Mutating a nanobody against a Rhododendron Myb/SANT-like protein

The target was a Myb/SANT-like domain-containing protein from Rhododendron, possibly a single domain of it: MASKIWSEAEESQLLSALTSTIQSPMWNAEQGTFNPSYVNYLQGLMAVEFPDAPIEDFHIKTKITSWKQTCKIIMNLIHAPGFDWDPTRHEVVAKDDVWVAYLQDHPQAKMAKGVQFPQFNDWCLCFVRPNP

The starting nanobody, numbered sequentially along its chain: QVQLVESGGGVVQAGGSLRLSCAASGSGIIILQSAWYRQAPGNVRRLVAAIRSSGSQTNYEDSVRGRFTISRDNAENTVSLQMNSLKPEDTAIYYCNVKFVDIEEFQIEDSWGQGTQVTVSS

Here is the predicted structure of the unmutated complex.
């Protein structure tokens, strides 16, 4: 499977497009999935903005899935005892012993330790369910 | 829950300026977007300007673009609306709005200020 190296400009444009159209019937926020027509729509927008960089539907789907997975990891961390979210640094914060204990049961969360996620708030707009 | 405290409204002559401010407070929340809405007499409440807490994007109603500037101080959880070149048509009650995630429920919620009157006299 071909991997794509995303530029900052490409990621920003995709996220901007996604957050601008989250109320579209093509995106199902409740299930955290996208309609195939919506991915094609995003591909069309990206092709206009980046005509020299072939961005395919599967590149977009993979990137959005990765963002959703990372968003969920951060959400689980900040919900857990001893963890907090630093809104200025966009970072999950906790004492080292709290991290050690959590990571024993959730090794996938290691990716978030000491990492800043400036896109996290925008991910929440896309992936977190509105209160009915 | 988020508590919002608005300030800065008042009466001003056409062509003048006002700066609205809204301070947000609350525990266990993540603020996603802050906005100003306005409601003129006999009309529905309408979006004036919005800013993402990330600072990545601002959005303005067409009639205020170039005259109003929304800005945000994440450290103080404060959103401001600088209103220049005011017109009588800008007369309305202005409402601060914050979209946020409650960490306990992980749902997107809205909170609204009490509203502040802006009156622009000709």
């Amino acid at each position: 499977m071909a991997s794509k190296i995303w530029s900052e400009a490409e990621e920003s444009q995709l996220l901007s497009a996604l957050t601008s159209t989250i109320q579209s019937p093509m995106w199902n926020a409740e299930q955290g999935t996208f309609n195939p027509s919506y991915v094609n729509y995003l591909q069309g927008l990206m092709a206009v903005e980046f005509p020299d960089a072939p961005i395919e539907d599967f590149h977009i789907k993979t990137k959005i899935t990765s963002w959703k997975q990372t968003c969920k990891i951060i959400m689980n961390l900040i919900h857990a005892p001893g963890f907090d979210w630093d809104p200025t640094r966009h970072e999950v914060v906790a004492k080292d012993d709290v991290w050690v204990a959590y990571l024993q049961d959730h090794p996938q969360a290691k990716m978030a330790k000491g990492v800043q996620f400036p896109q996290f708030n925008d991910w929440c707009l896309c992936f977190v369910r509105p209160n009915p | 829950q988020v508590q919002l405290v608005e300030s800065g409204g008042g009466v001003v002559q056409a062509g003048g300026s006002l700066r609205l401010s809204c301070a947000a407070s609350g525990s266990g929340i993540i603020i996603l977007q802050s906005a100003w809405y306005r409601q003129a007499p006999g009309n529905v409440r309408r979006l004036v300007a919005a800013i993402r807490s990330s600072g990545s994007q601002t959005n303005y109603e067409d009639s205020v673009r170039g005259r109003f500037t929304i800005s945000r101080d994440n450290a103080e959880n404060t959103v401001s609306l600088q209103m220049n070149s005011l017109k009588p048509e800008d007369t309305a009650i202005y409402y601060c709005n914050v979209k946020f995630v409650d960490i306990e429920e992980f749902q997107i919620e809205d909170s609204w200020g009490q509203g502040t009157q802006v009156t622009v006299s000709s």

All structures and effects on binding described here were computed rather than measured.

The first candidate was Ile31Ser + Ile103Leu. In CDR1, Ile31 hydrogen-bonded through its backbone to the target's Asn121, while Ile103 in CDR3 rested against target Ile78. Predicted binding deteriorated sharply, and the starting design remained the parent. Ser31 and Leu103 kept those same contacts, which left the loss unexplained.

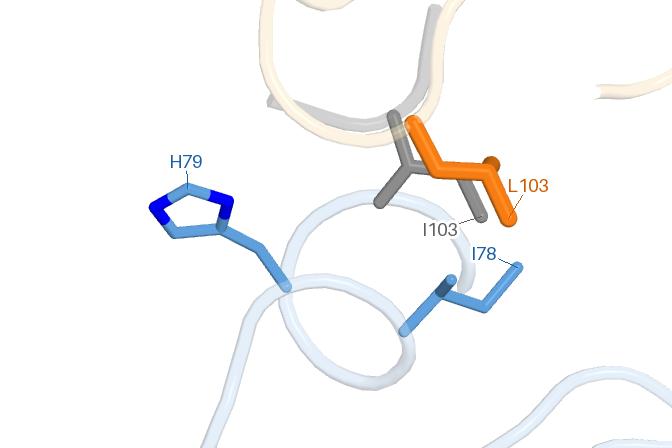
Ile103Leu beside Ile78 and His79, with the old side chain gray, the new one orange and target residues blue. Each close-up shows one of several predicted models, with close polar atoms joined by dashes; the text counts only contacts that most of the models share.

Next came Arg52Gly + Val101Thr. Arg52 in CDR2 lay against the target's Thr19 and Leu125, hydrogen-bonded to Thr19 and formed a salt bridge with Asp122; Val101 in CDR3 touched target Cys124. The way I saw it, this was a large loss for predicted binding. The complex had no reliable pose, perhaps because one mutation removed a side chain while the other made a nonpolar contact polar.

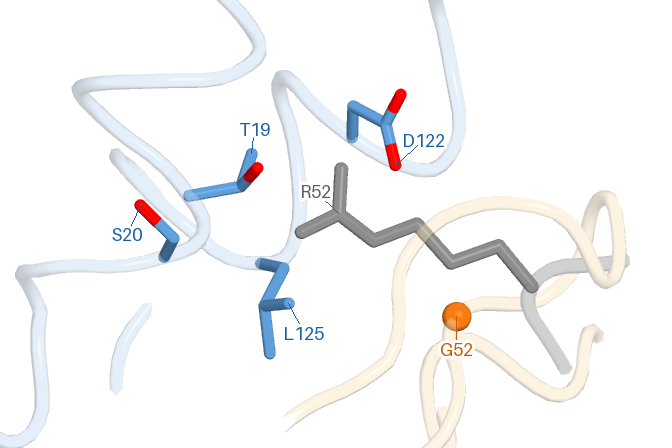
Arg52Gly near target Thr19, Ser20, Asp122 and Leu125.

Arg52Pro + Val101Ile replaced the same arginine and the same valine beside target Cys124. Compared with the parent, it was predicted to reduce affinity. Ile101 extended to target Val128, but Pro52 only grazed Asp122. Proline was probably too compact to cover the target's Thr19 and Leu125.

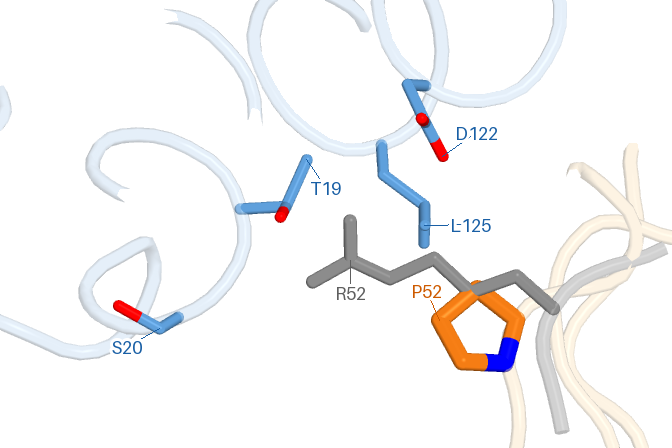
Arg52Pro with the target's Thr19, Ser20, Asp122 and Leu125.

Ile31Asn + Leu32Val altered CDR1, where Ile31 made its backbone bond to target Asn121 and Leu32 nestled against Asn121, Cys124 and Leu125. Modelled binding deteriorated. Asn31 kept the bond, but Val32 no longer reached Cys124, and binder Ile30 and Phe106 lost touch with target Trp85 and Ile78, respectively. The shorter valine may have underfilled its site.

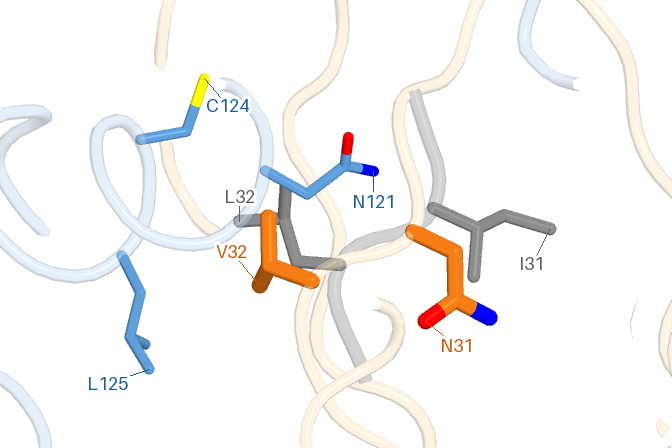
Leu32Val and Ile31Asn beside target Asn121, Cys124 and Leu125.

Arg52Gly + Glu109Tyr changed the salt-bridging arginine along with a CDR3 glutamate that just brushed target Asn131. I read the prediction as a large loss for binding. Tyr109 settled against Asn131, but Gly52 made no lasting contact, and the binder's hold on target Cys124 and His79 loosened. Both Gly52 candidates had fared badly, suggesting that this position needed a side chain.

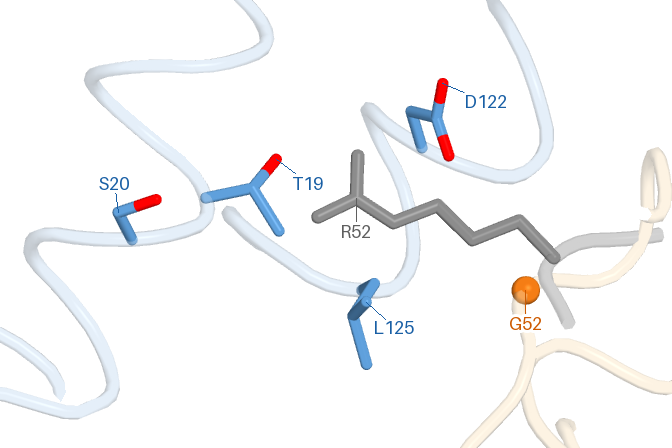
Arg52Gly opposite target Thr19, Ser20, Asp122 and Leu125.

Leu32Gln + Ser54Lys replaced the leucine on the target's Cys124 and Leu125 and a CDR2 serine that hydrogen-bonded to target Asp122. It was predicted to reduce affinity greatly. No dependable pose emerged. An amide may have suited the nonpolar patch poorly, or lysine, despite its complementary charge, may have been too long for the serine's place.

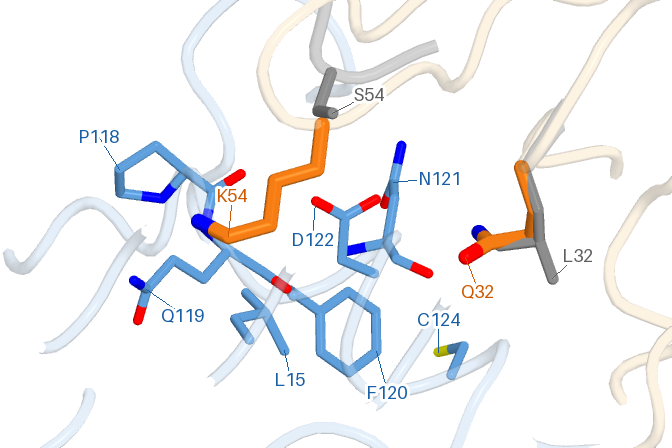
Leu32Gln and Ser54Lys, laid onto the parent's pose, with target Leu15, Phe120, Asn121, Asp122 and Cys124.

Arg52Leu + Ser53Ile exchanged the arginine on target Thr19, Asp122 and Leu125, and the neighbouring serine that hydrogen-bonded to Asn121. Predicted binding remained comparable, and the parent was kept. Leu52 still covered Thr19 and Leu125, Ile53 found no stable partner, and binder Gln57 gained a hydrogen bond to Thr19. The salt bridge was apparently dispensable when the nonpolar contact survived.

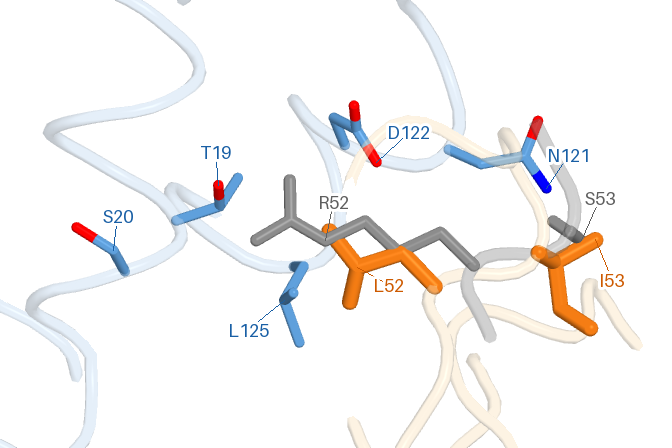
Arg52Leu and Ser53Ile near target Thr19, Ser20, Asn121, Asp122 and Leu125.

Arg52Gln + Ile108Val paired another replacement of that arginine with a change in CDR3. Ile108 lay on the target's Leu125 and Val128, its backbone hydrogen-bonded to the backbone of Arg129 and Asn131. To my eye, this was a loss for modelled binding. Gln52 only skimmed the arginine's former partners, while Val108 kept the backbone pairing but let go of Leu125. Thinner coverage of that leucine from both positions was a plausible cause.

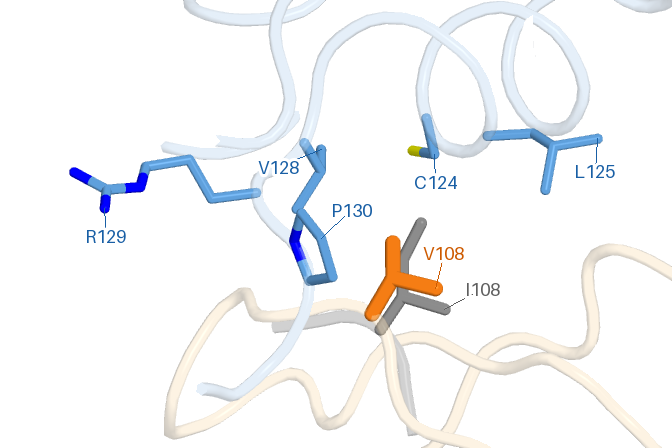
Ile108Val beside target Cys124, Leu125, Val128, Arg129 and Pro130.

Arg52Leu + Glu109Asp again replaced the arginine over target Thr19 and Leu125, and shortened the glutamate at the edge of Asn131. It was predicted to enhance affinity and became the parent. Leu52 covered Thr19 and Leu125, Asp109 hydrogen-bonded to Asn131, and binder Gln57 bonded to the side chain and backbone of target Ser16. The contrast with the earlier Leu52 candidate could have reflected keeping Ser53, the better-placed carboxylate at 109, or both.

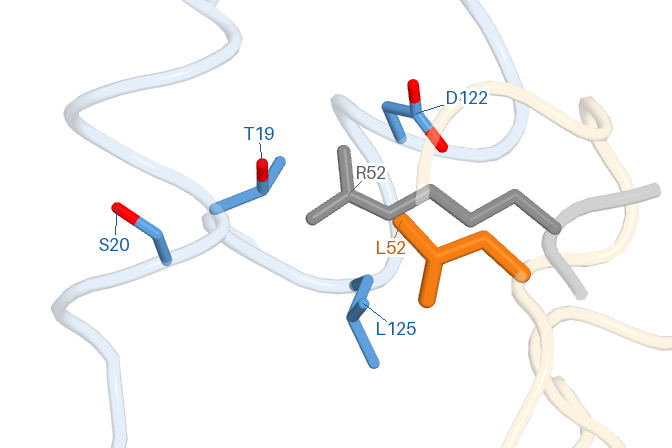
Arg52Leu facing target Thr19, Ser20, Asp122 and Leu125.

On this new parent, Ser54Gly + Ile108Leu changed the serine bonded to target Asp122 and the isoleucine on Leu125 and Val128. Computed binding deteriorated. Gly54 could not make the serine's hydrogen bond, binder Ser56 also lost its bond to Asp122, and Leu108 kept Leu125 but not Val128. I suspected the unravelling of the polar network around Asp122, though neither mutation was tested alone.

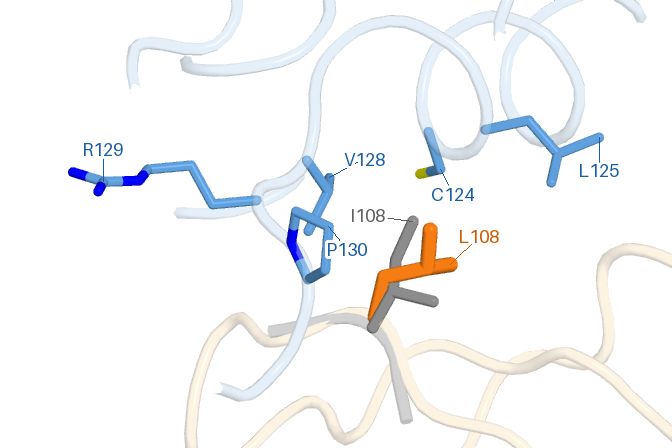
Ile108Leu with the target's Cys124, Leu125, Val128, Arg129 and Pro130.

Phe106Gln + Ile108Leu changed that isoleucine together with a CDR3 phenylalanine resting on the target's Met75 and His79. As I saw it, this was a gain for predicted binding, and it became the parent. Gln106 kept both of the ring's partners and added a hydrogen bond to target Asn76, while the backbone of binder Glu104 bonded to His79. Leu108 lay across Leu125, Val128 and Arg129 with its backbone pairing intact. Glutamine probably suited this partly polar helix surface, but its share of the gain could not be separated from the leucine's.

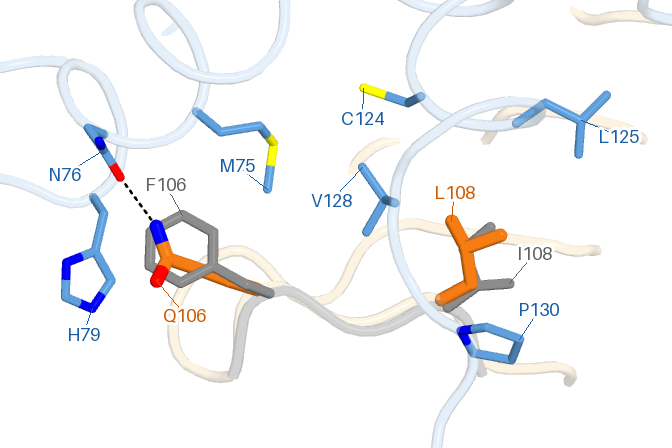
Ile108Leu and Phe106Gln among target Met75, Asn76, His79, Leu125 and Val128.

Leu52Met + Ser54Leu returned to CDR2, where the parent's Leu52 touched target Thr19 and Ser54 bonded to Asp122. It was predicted to reduce affinity. Met52 traded Thr19 for Leu125, and Leu54 met target His90 instead of Asp122. Every replacement of Ser54 had been part of a poorer design, consistent with a need for its small hydroxyl side chain.

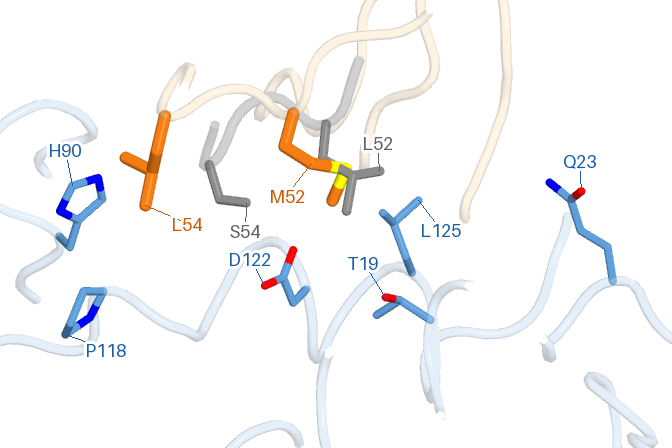
Leu52Met and Ser54Leu near target Thr19, His90, Asp122 and Leu125.

Lys99Asn + Leu108Phe altered a CDR3 lysine that scarcely reached target Leu125, and the leucine spanning Leu125, Val128 and Arg129. Predicted binding deteriorated sharply. Asn99 made no consistent contact. Phe108 still touched Leu125 and Val128 but lost the backbone bonds to Arg129 and Asn131, as though the ring was too bulky to let the chains pair.

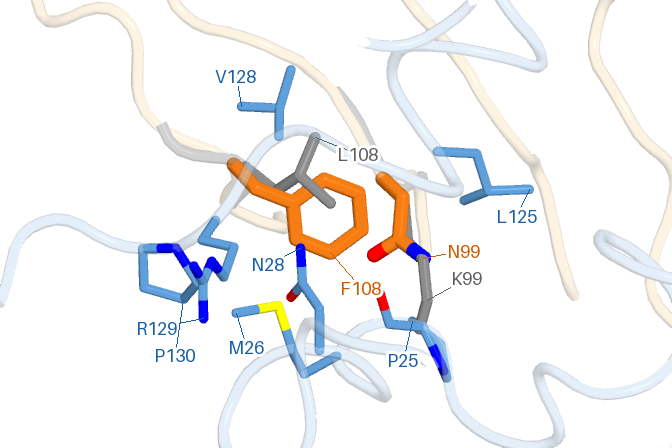
Leu108Phe and Lys99Asn with target Met26, Leu125, Val128, Arg129 and Pro130.

Ile30Val + Leu108Phe combined the same change at 108 with shortening of a CDR1 isoleucine that leaned on target Trp85. I took the result as another large loss for modelled binding. Val30 touched target Phe120 instead. This time Phe108 kept the backbone bonds but left Leu125, lying on Val128, Arg129 and Pro130. The ring seemed unable to maintain both the pairing and the Leu125 contact, as leucine had.

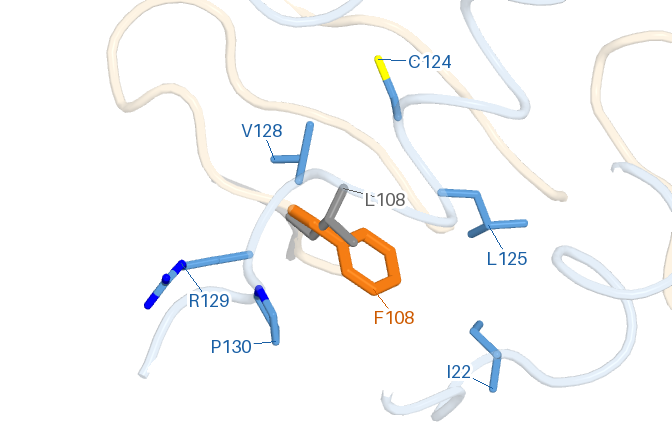
Leu108Phe beside target Ile22, Leu125, Val128, Arg129 and Pro130.

Leu32Phe + Leu108Pro replaced the CDR1 and CDR3 leucines that both touched target Leu125. Compared with the parent, it was predicted to reduce affinity severely. The complex could not be placed with confidence. Proline lacks the amide hydrogen used in backbone pairing, and phenylalanine may have crowded the site at 32; either could have been responsible.

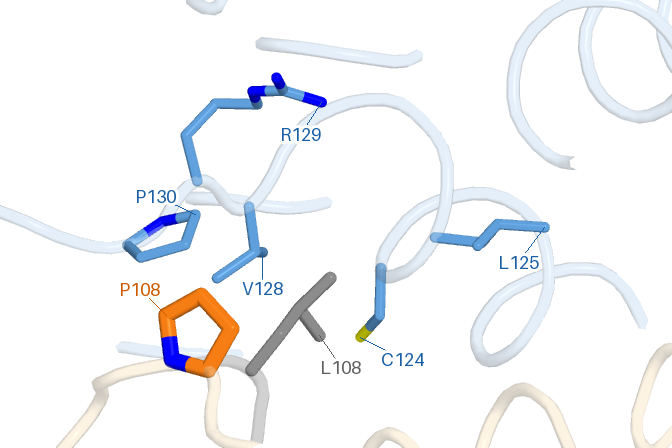
Leu108Pro near target Cys124, Leu125, Val128, Arg129 and Pro130.

The best design overall carried Arg52Leu + Phe106Gln + Ile108Leu + Glu109Asp. It had a confidently modelled interface and was predicted to bind far better than the starting nanobody.

Its sequence was: QVQLVESGGGVVQAGGSLRLSCAASGSGIIILQSAWYRQAPGNVRRLVAAILSSGSQTNYEDSVRGRFTISRDNAENTVSLQMNSLKPEDTAIYYCNVKFVDIEEQQLDDSWGQGTQVTVSS

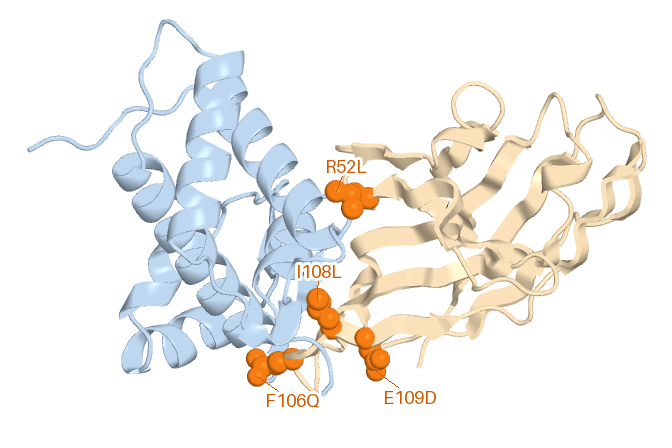
The whole final complex, with the target pale blue, the binder pale orange and side chains that differ from the start as orange spheres.

The predictions favored medium-sized aliphatic side chains on the target's nonpolar patches: binder Leu32 on Cys124 and Leu125, Leu52 on Thr19, and Leu108 on Leu125 and Val128, with its backbone paired to Arg129 and Asn131. Binder Ile30, Val101 and Ile103 added contacts with target Trp85, Cys124 and Ile78, respectively.

Around these, the models favored neutral or short polar side chains that could hydrogen-bond: binder Ser53 to target Asn121, Ser54 and Ser56 to Asp122, Gln57 to Ser16 and Thr19, Gln106 to Asn76, and Asp109 to Asn131. A salt bridge to Asp122 appeared unnecessary. Since mutations always came in pairs, these preferences remained inferences, but the predictions argued against glycine, proline or glutamine at 52, replacing Leu32 or Ser54, and placing an aromatic ring or proline at 108.